User: What surface does this 67-residue minibinder cover on its target, the [ribosomal protein bS18]-alanine N-acetyltransferase from Francisellaceae?

Target: MQISKAQLTDLQALIDLENSTFSSDKISRKQFTYNINKQKYFFVAKIQDSLAGYILCFEYKKTIRVYSLAVSKNYQGQGIGKKLLEYILNNSDKNISLEVNTNNLIAISLYQKLGFEINKQINNYYENGDNAYKMLLRRKY

Starting binder: MIEGMTDEEKMARFKELFVKKKKGELTPEERAVFEAILDYFVPENKILTLRPPNWPTKADAEEINAQ

In silico complex, binder last:
């Protein structure tokens, strides 16, 4: 397995993976193109030249925020999501963060299994009034 | 250990075990049930951080949409 920075040559594979993984809120071709050129923390995992997954993050002053993380159905069960997160940690001194609906106990538990901890609650985060947890994966010294 | 449970029963049990996990009160047997239900509902492969209410900036979004 090879992890590297996303490139424009990955664009069609990223679009195909996004379409096969999500039914809504998909990253568009224009958004992928923009973020390939702009983001320091946009990585792809490949197995024998096939795209296995990606992680797209936004870098802030104190944290790296995971915006999207997807793993191909063809490569599931190999810990690729965890390895992509670990790659971020190995390439930065910053903690990793994300937001999740406080009612989504399955997602919260999945992120805790990956090493995230609940950092704080953000009230009325979503348009429907639902709260979010901000979760943090702390960098080990 | 979760055989014969409906999805509703699995989720109800999961919620109960989640509360015990927060308190540090999960027995090894209860942890096995918790993990089995988690694996049933969320395959390892589908991790999506929800899109924030705010895109990075309005200017960034407008630039993206103009291209």
């Amino acid at each position: 397995m090879q992890i590297s920075k996303a490139q424009l040559t990955d664009l069609q594979a990223l679009i195909d993976l996004e379409n096969s993984t999500f039914s809504s809120d998909k990253i568009s071709r224009k958004q992928f193109t923009y973020n390939i050129n702009k983001q320091k923390y946009f990585f792809v995992a490949k197995i024998q030249d096939s795209l296995a997954g990606y992680i797209l993050c936004f870098e802030y002053k104190k944290t790296i925020r995971v915006y999207s993380l997807a793993v191909s159905k063809n490569y599931q069960g190999q810990g690729i999501g965890k390895k992509l997160l670990e790659y971020i940690l190995n390439n930065s001194d910053k903690n990793i963060s994300l937001e999740v609906n406080t009612n989504n106990l399955i997602a919260i538990s999945l992120y805790q299994k990956l090493g995230f901890e609940i950092n704080k609650q953000i009230n009325n985060y979503y348009e429907n009034g639902d709260n979010a947890y901000k979760m943090l994966l702390r960098r080990k010294y | 250990m979760i055989e014969g449970m409906t999805d509703e029963e699995k989720m109800a049990r999961f919620k109960e075990l989640f509360v015990k996990k927060k308190k540090g009160e999960l027995t090894p047997e209860e942890r096995a049930v918790f993990e089995a239900i988690l694996d049933y509902f969320v395959p390892e492969n589908k991790i999506l951080t929800l899109r924030p209410p705010n895109w990075p900036t309005k200017a960034d979004a407008e630039e993206i949409n103009a291209q």

Expert: Two binder helices cover a partly hydrophobic target helix, and a long binder loop extends across neighbouring strands rich in aromatic residues. All structures and binding effects here are inferred by computation, not observed.

User: What happens on changing binder arginine 51 to valine?

Expert: The predicted effect is neutral. In the long loop, Arg51 rests against target Asp25 and Tyr67 and hydrogen-bonds to the Asp25 backbone. Valine only grazes nearby aromatics, and the binder shifts. The start remains the working design.

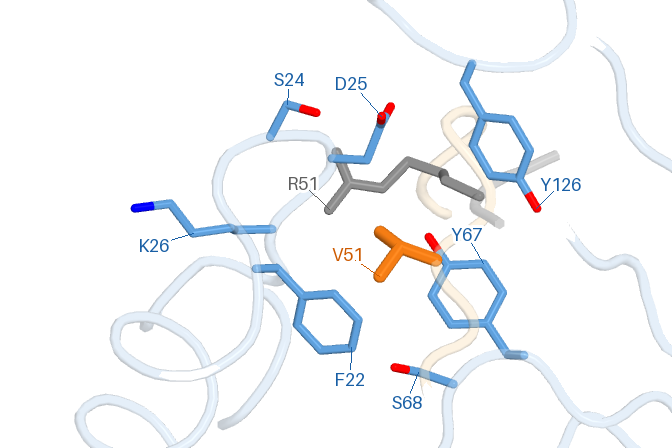
Arginine 51 (gray) to valine (orange), with target residues including Phe22, Asp25 and Tyr67 in blue. Each close-up shows one of several predicted models, with close polar atoms joined by dashes; the text goes by what most predictions agree on, which may be fewer bonds.

User: And phenylalanine 14 to glutamine with isoleucine 64 to threonine?

Expert: The predicted effect is strongly negative. First-helix Phe14 covers target Leu105, Ile106 and Ser109, while third-helix Ile64 has no stable contact. The mutant cannot be placed reliably. Losing the aromatic ring is a plausible cause, but neither change is isolated.

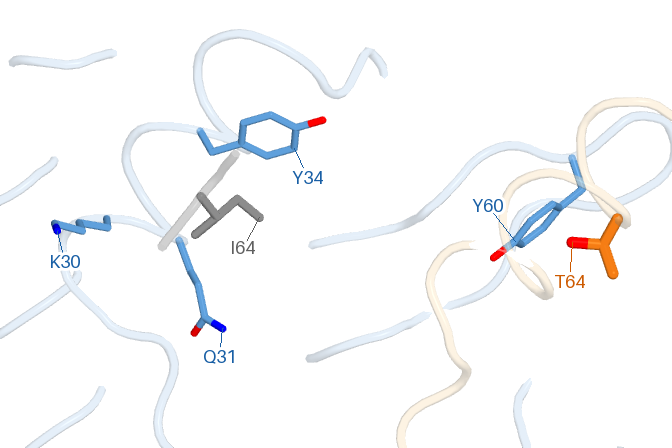
Isoleucine 64 to threonine, overlaid on the earlier pose, with target Tyr34 and Tyr60.

User: Threonine 49 to asparagine?

Expert: The prediction is essentially unchanged. This loop residue trades a glancing contact with target Tyr111 for equally faint ones with Phe22 and Leu69. The binder shifts and sheds some contacts elsewhere. Threonine stays.

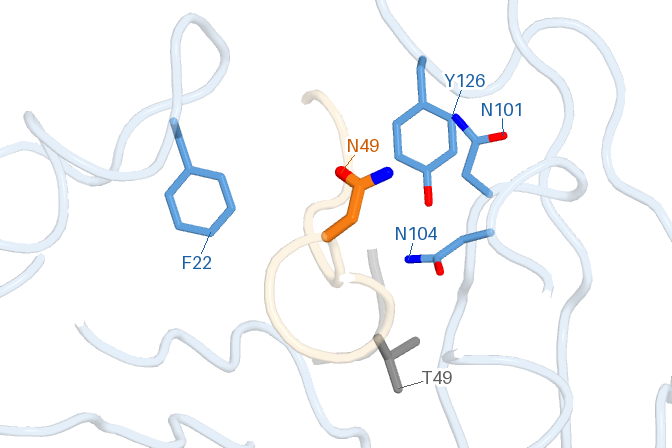
Threonine 49 to asparagine, overlaid in the new pose, with target Phe22 and Asn104.

User: What about valine 33 to leucine plus isoleucine 47 to glycine?

Expert: This mutant is predicted to be neutral and is not kept. Position 33, in the second helix, has no lasting contact either way. Glycine removes the loop's Ile47 packing against target Leu69, Leu110 and Tyr111, suggesting that this packing is dispensable here.

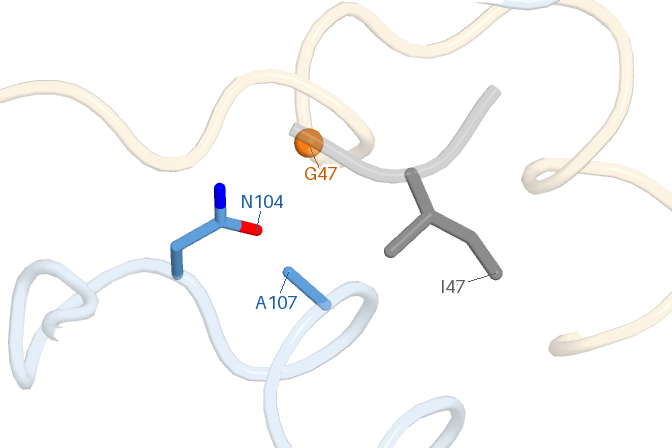
Isoleucine 47 to glycine, overlaid in the new pose, with target Asn104 and Ala107.

User: Methionine 11 to isoleucine?

Expert: That has a large negative predicted effect. First-helix Met11 lies against target Ile106, and the mutant has no dependable pose. Both side chains are hydrophobic, so methionine's reach and flexibility, or its greater helix preference, may matter.

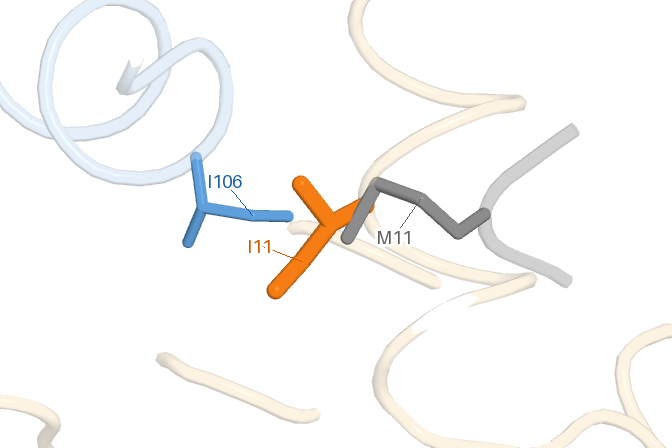
Methionine 11 to isoleucine, overlaid on the earlier pose, with target Ile106.

User: How about arginine 51 to lysine?

Expert: The predicted effect is negligible, so arginine stays. Lysine preserves the contacts with target Asp25 and Tyr67 and adds a salt bridge to target Glu18. Since valine fares similarly, positive charge seems optional at this stage.

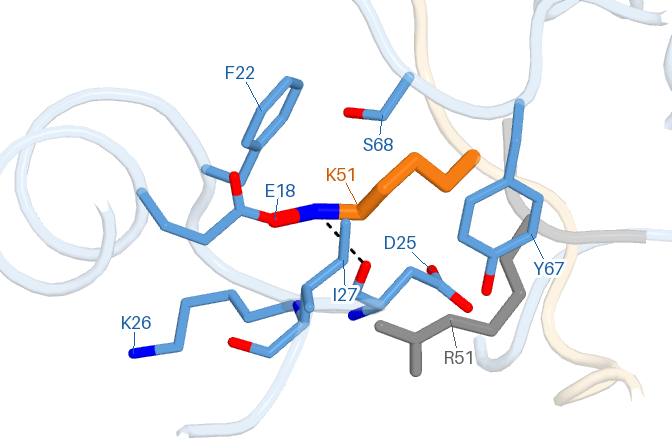
Arginine 51 to lysine, with target Glu18, Asp25 and Tyr67.

User: Proline 43 to phenylalanine?

Expert: The predicted effect is positive, and this becomes the working design. Second-helix Pro43 has no consistent contact, whereas Phe43 lies against target Gly77 and Gln78 and forms backbone-to-backbone hydrogen bonds with both and with Gly79. Replacing proline frees an amide hydrogen and relaxes the backbone, which may matter as much as the ring. The binder also shifts, moving its Val42 from target Ile106 to Lys82 and Leu110.

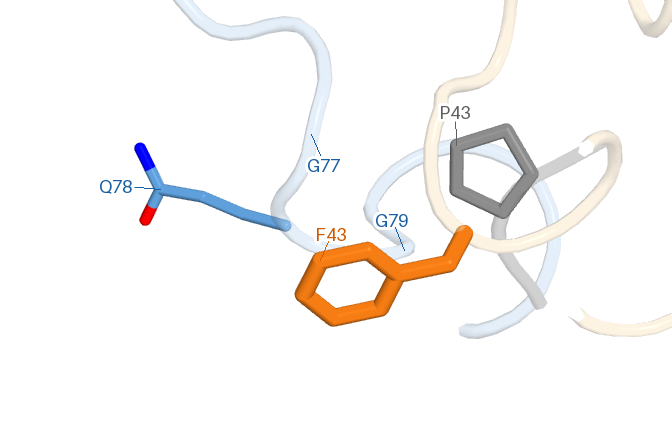
Proline 43 to phenylalanine, overlaid in the new pose, with target Gly77, Gln78 and Gly79.

User: What of phenylalanine 41 to proline with arginine 51 to glutamate?

Expert: Their predicted effect is sharply negative, and no reliable placement emerges. In the working design, Phe41 touches target Ile106, while Arg51 now pairs with target Glu18 and hydrogen-bonds to Asp25, Tyr54 and Ser68. Proline could disrupt the second helix, and glutamate could repel those acidic residues. Either might be responsible.

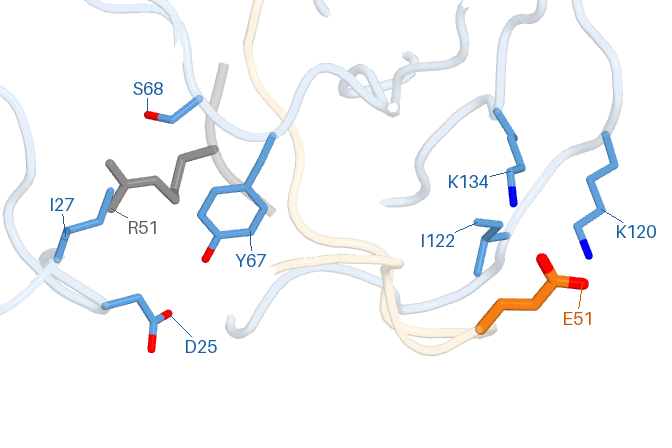
Arginine 51 to glutamate, overlaid on the earlier pose, with target Asp25, Tyr67 and Ser68.

User: Binder phenylalanine 18 to glutamate and glutamate 44 to histidine?

Expert: Together they have a negative predicted effect. The first helix loses Phe18's packing against target Leu105 and Ile108, a greasy patch ill suited to a charge. In the second helix, a backbone hydrogen bond from position 44 to target Gly77 fades to a faint touch. Both losses may contribute.

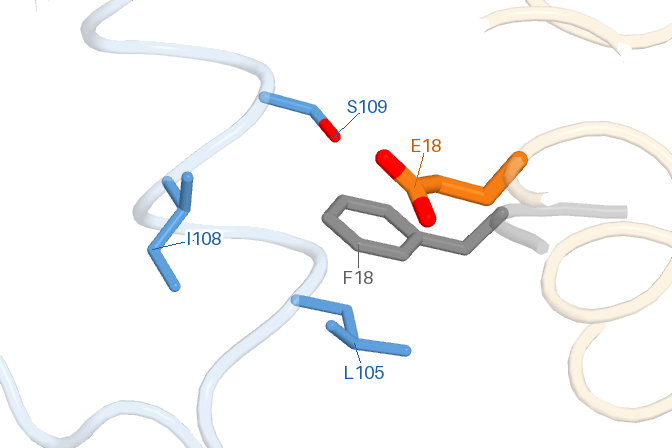
Phenylalanine 18 to glutamate, with target Leu105, Ile108 and Ser109.

User: Proline 56 to tryptophan?

Expert: The predicted effect is negative. The loop's Pro56 meets target Phe58 and Tyr67; tryptophan meets Phe58 and Gln31. Neighbouring binder Trp55 loses its packing with target Ile27, Gln31 and Phe58, so the new ring may crowd it out.

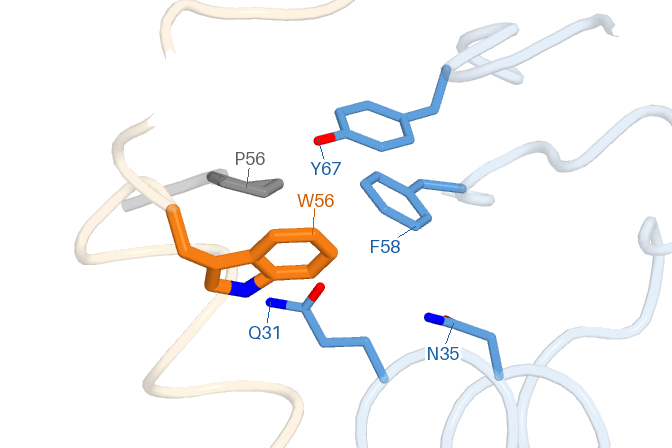
Proline 56 to tryptophan, overlaid in the new pose, with target Gln31, Phe58 and Tyr67.

User: How does isoleucine 47 to leucine with proline 52 to alanine fare?

Expert: The pair has a positive predicted effect, and both enter the working design. Leu47 keeps the backbone hydrogen bond to target Asn104 and the Ile106 contact that isoleucine makes in the current pose. Ala52 gives up proline's contact with target Tyr125 but stays against Tyr67 and gains a backbone-to-backbone hydrogen bond with it. A freed amide may help secure the loop to that strand, though the credit cannot be divided.

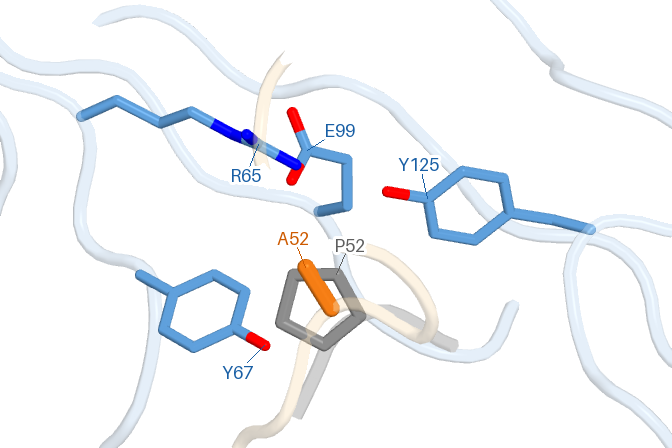
Proline 52 to alanine, with target Arg65, Tyr67 and Tyr125.

User: Leucine 38 to phenylalanine plus leucine 48 to methionine?

Expert: Here the predicted effect is strongly negative. Second-helix position 38 leaves target Ile106 for Leu110 and Lys113, retaining Ser109. In the loop, Leu48 nestles against target Gly81, Ala107 and Leu110, whereas methionine only skims the stretch from Leu69 to Lys73. Leucine's shape may matter at either site or both.

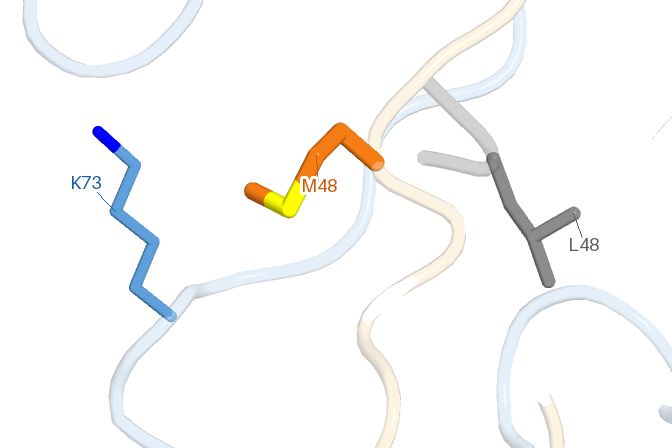
Leucine 48 to methionine, overlaid in the new pose, with target Lys73.

User: Asparagine 45 to aspartate?

Expert: The predicted effect is positive, so the working design takes this change. The loop's Asn45 touches target Val71 and hydrogen-bonds to the Gly81 backbone. Aspartate keeps these, packs more widely, and also bonds to the backbones of target Gln78, Gly79 and Ile80. Where a glycine-rich loop enters a helix, exposed amides often cradle an anion, which probably explains the preference.

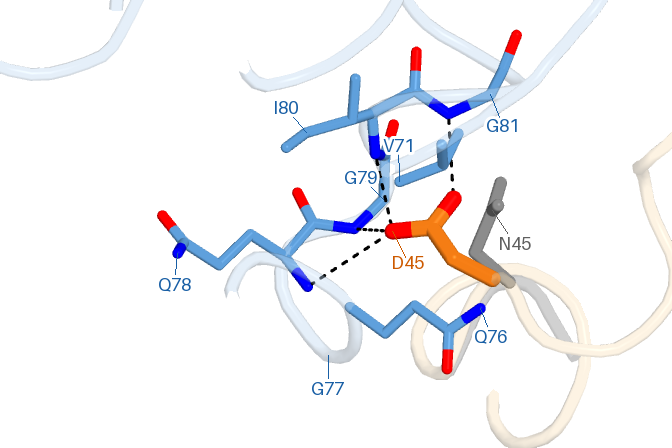
Asparagine 45 to aspartate, with target Val71 and Gln76 through Gly81.

User: Proline 56 to methionine?

Expert: It comes out neutral in the prediction, and proline stays. Methionine loses the contact with target Phe58, and binder Trp55 loses target Asn35. This suggests that tryptophan's penalty here reflects crowding more than a need for proline.

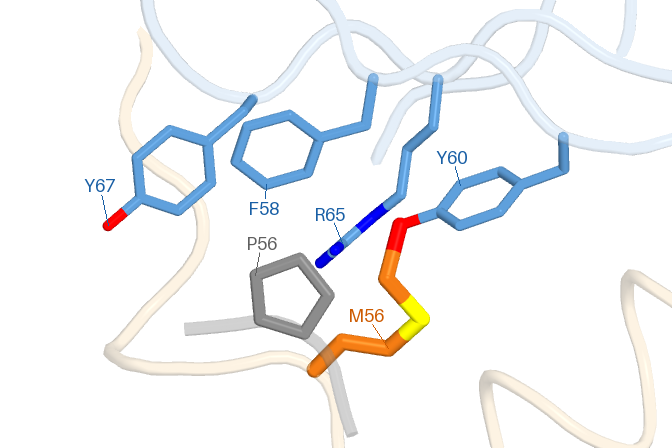
Proline 56 to methionine, with target Phe58, Tyr60 and Tyr67.

User: And leucine 47 to methionine with glutamate 63 to arginine?

Expert: No appreciable effect is predicted, and neither is kept. Met47 preserves the contacts with target Asn104 and Ile106. Arg63, in the third helix, forfeits glutamate's salt bridges to target Lys120 and Lys134. The contacts do not explain why that costs so little.

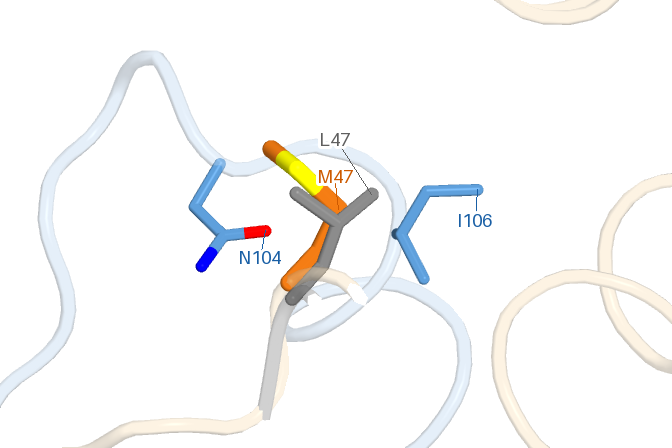
Leucine 47 to methionine, with target Asn104 and Ile106.

User: Alanine 61 to isoleucine?

Expert: The predicted effect is neutral, so alanine stays. Either side chain reaches from the third helix to target Tyr60, and the extra bulk finds no new partner.

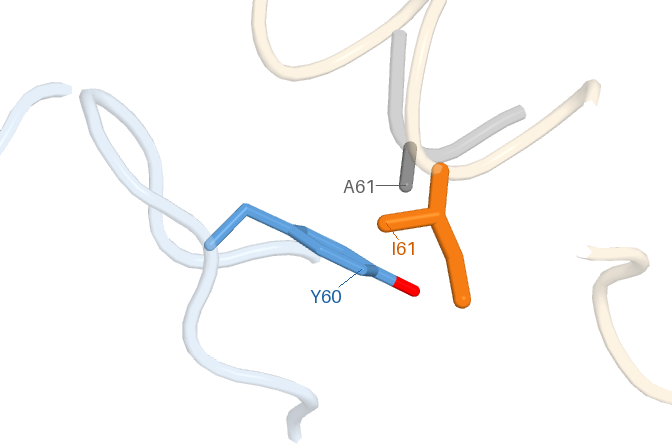
Alanine 61 to isoleucine, with target Tyr60.

User: Which design is best overall?

Expert: The one combining proline 43 to phenylalanine, asparagine 45 to aspartate, isoleucine 47 to leucine and proline 52 to alanine. Against the start, the predicted effect is strongly positive, and the interface is modelled confidently.

Its sequence: MIEGMTDEEKMARFKELFVKKKKGELTPEERAVFEAILDYFVFEDKLLTLRAPNWPTKADAEEINAQ

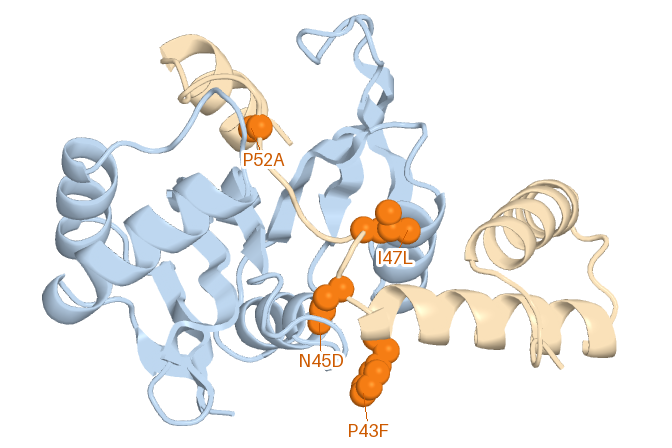
The final complex, with the target pale blue, the binder pale orange and the changed side chains as orange spheres.

User: What does this target want from a binder?

Expert: The predictions favor hydrophobic cover for the target helix around Leu105, Ile106 and Leu110, supplied by binder Met11, Phe14, Phe18, Leu38, Phe41 and Leu48, with binder Glu35 and Asp39 pairing with target Lys113. At the target's glycine-rich loop, they favor a carboxylate at binder position 45 and phenylalanine over proline at 43. Along the strands, the favored design has Ala52 bonding to the backbone of target Tyr67, Trp55 against target Phe58, and Arg51 reaching target Glu18. Binder positions 47, 61 and 63 appear more tolerant.

The predictions argue against isoleucine at binder position 11 and tryptophan at 56. Less certainly, because the changes come in pairs, they disfavor polar residues at 14 and 18, proline at 41, histidine at 44, an acid at 51, and replacing the leucines at 38 and 48.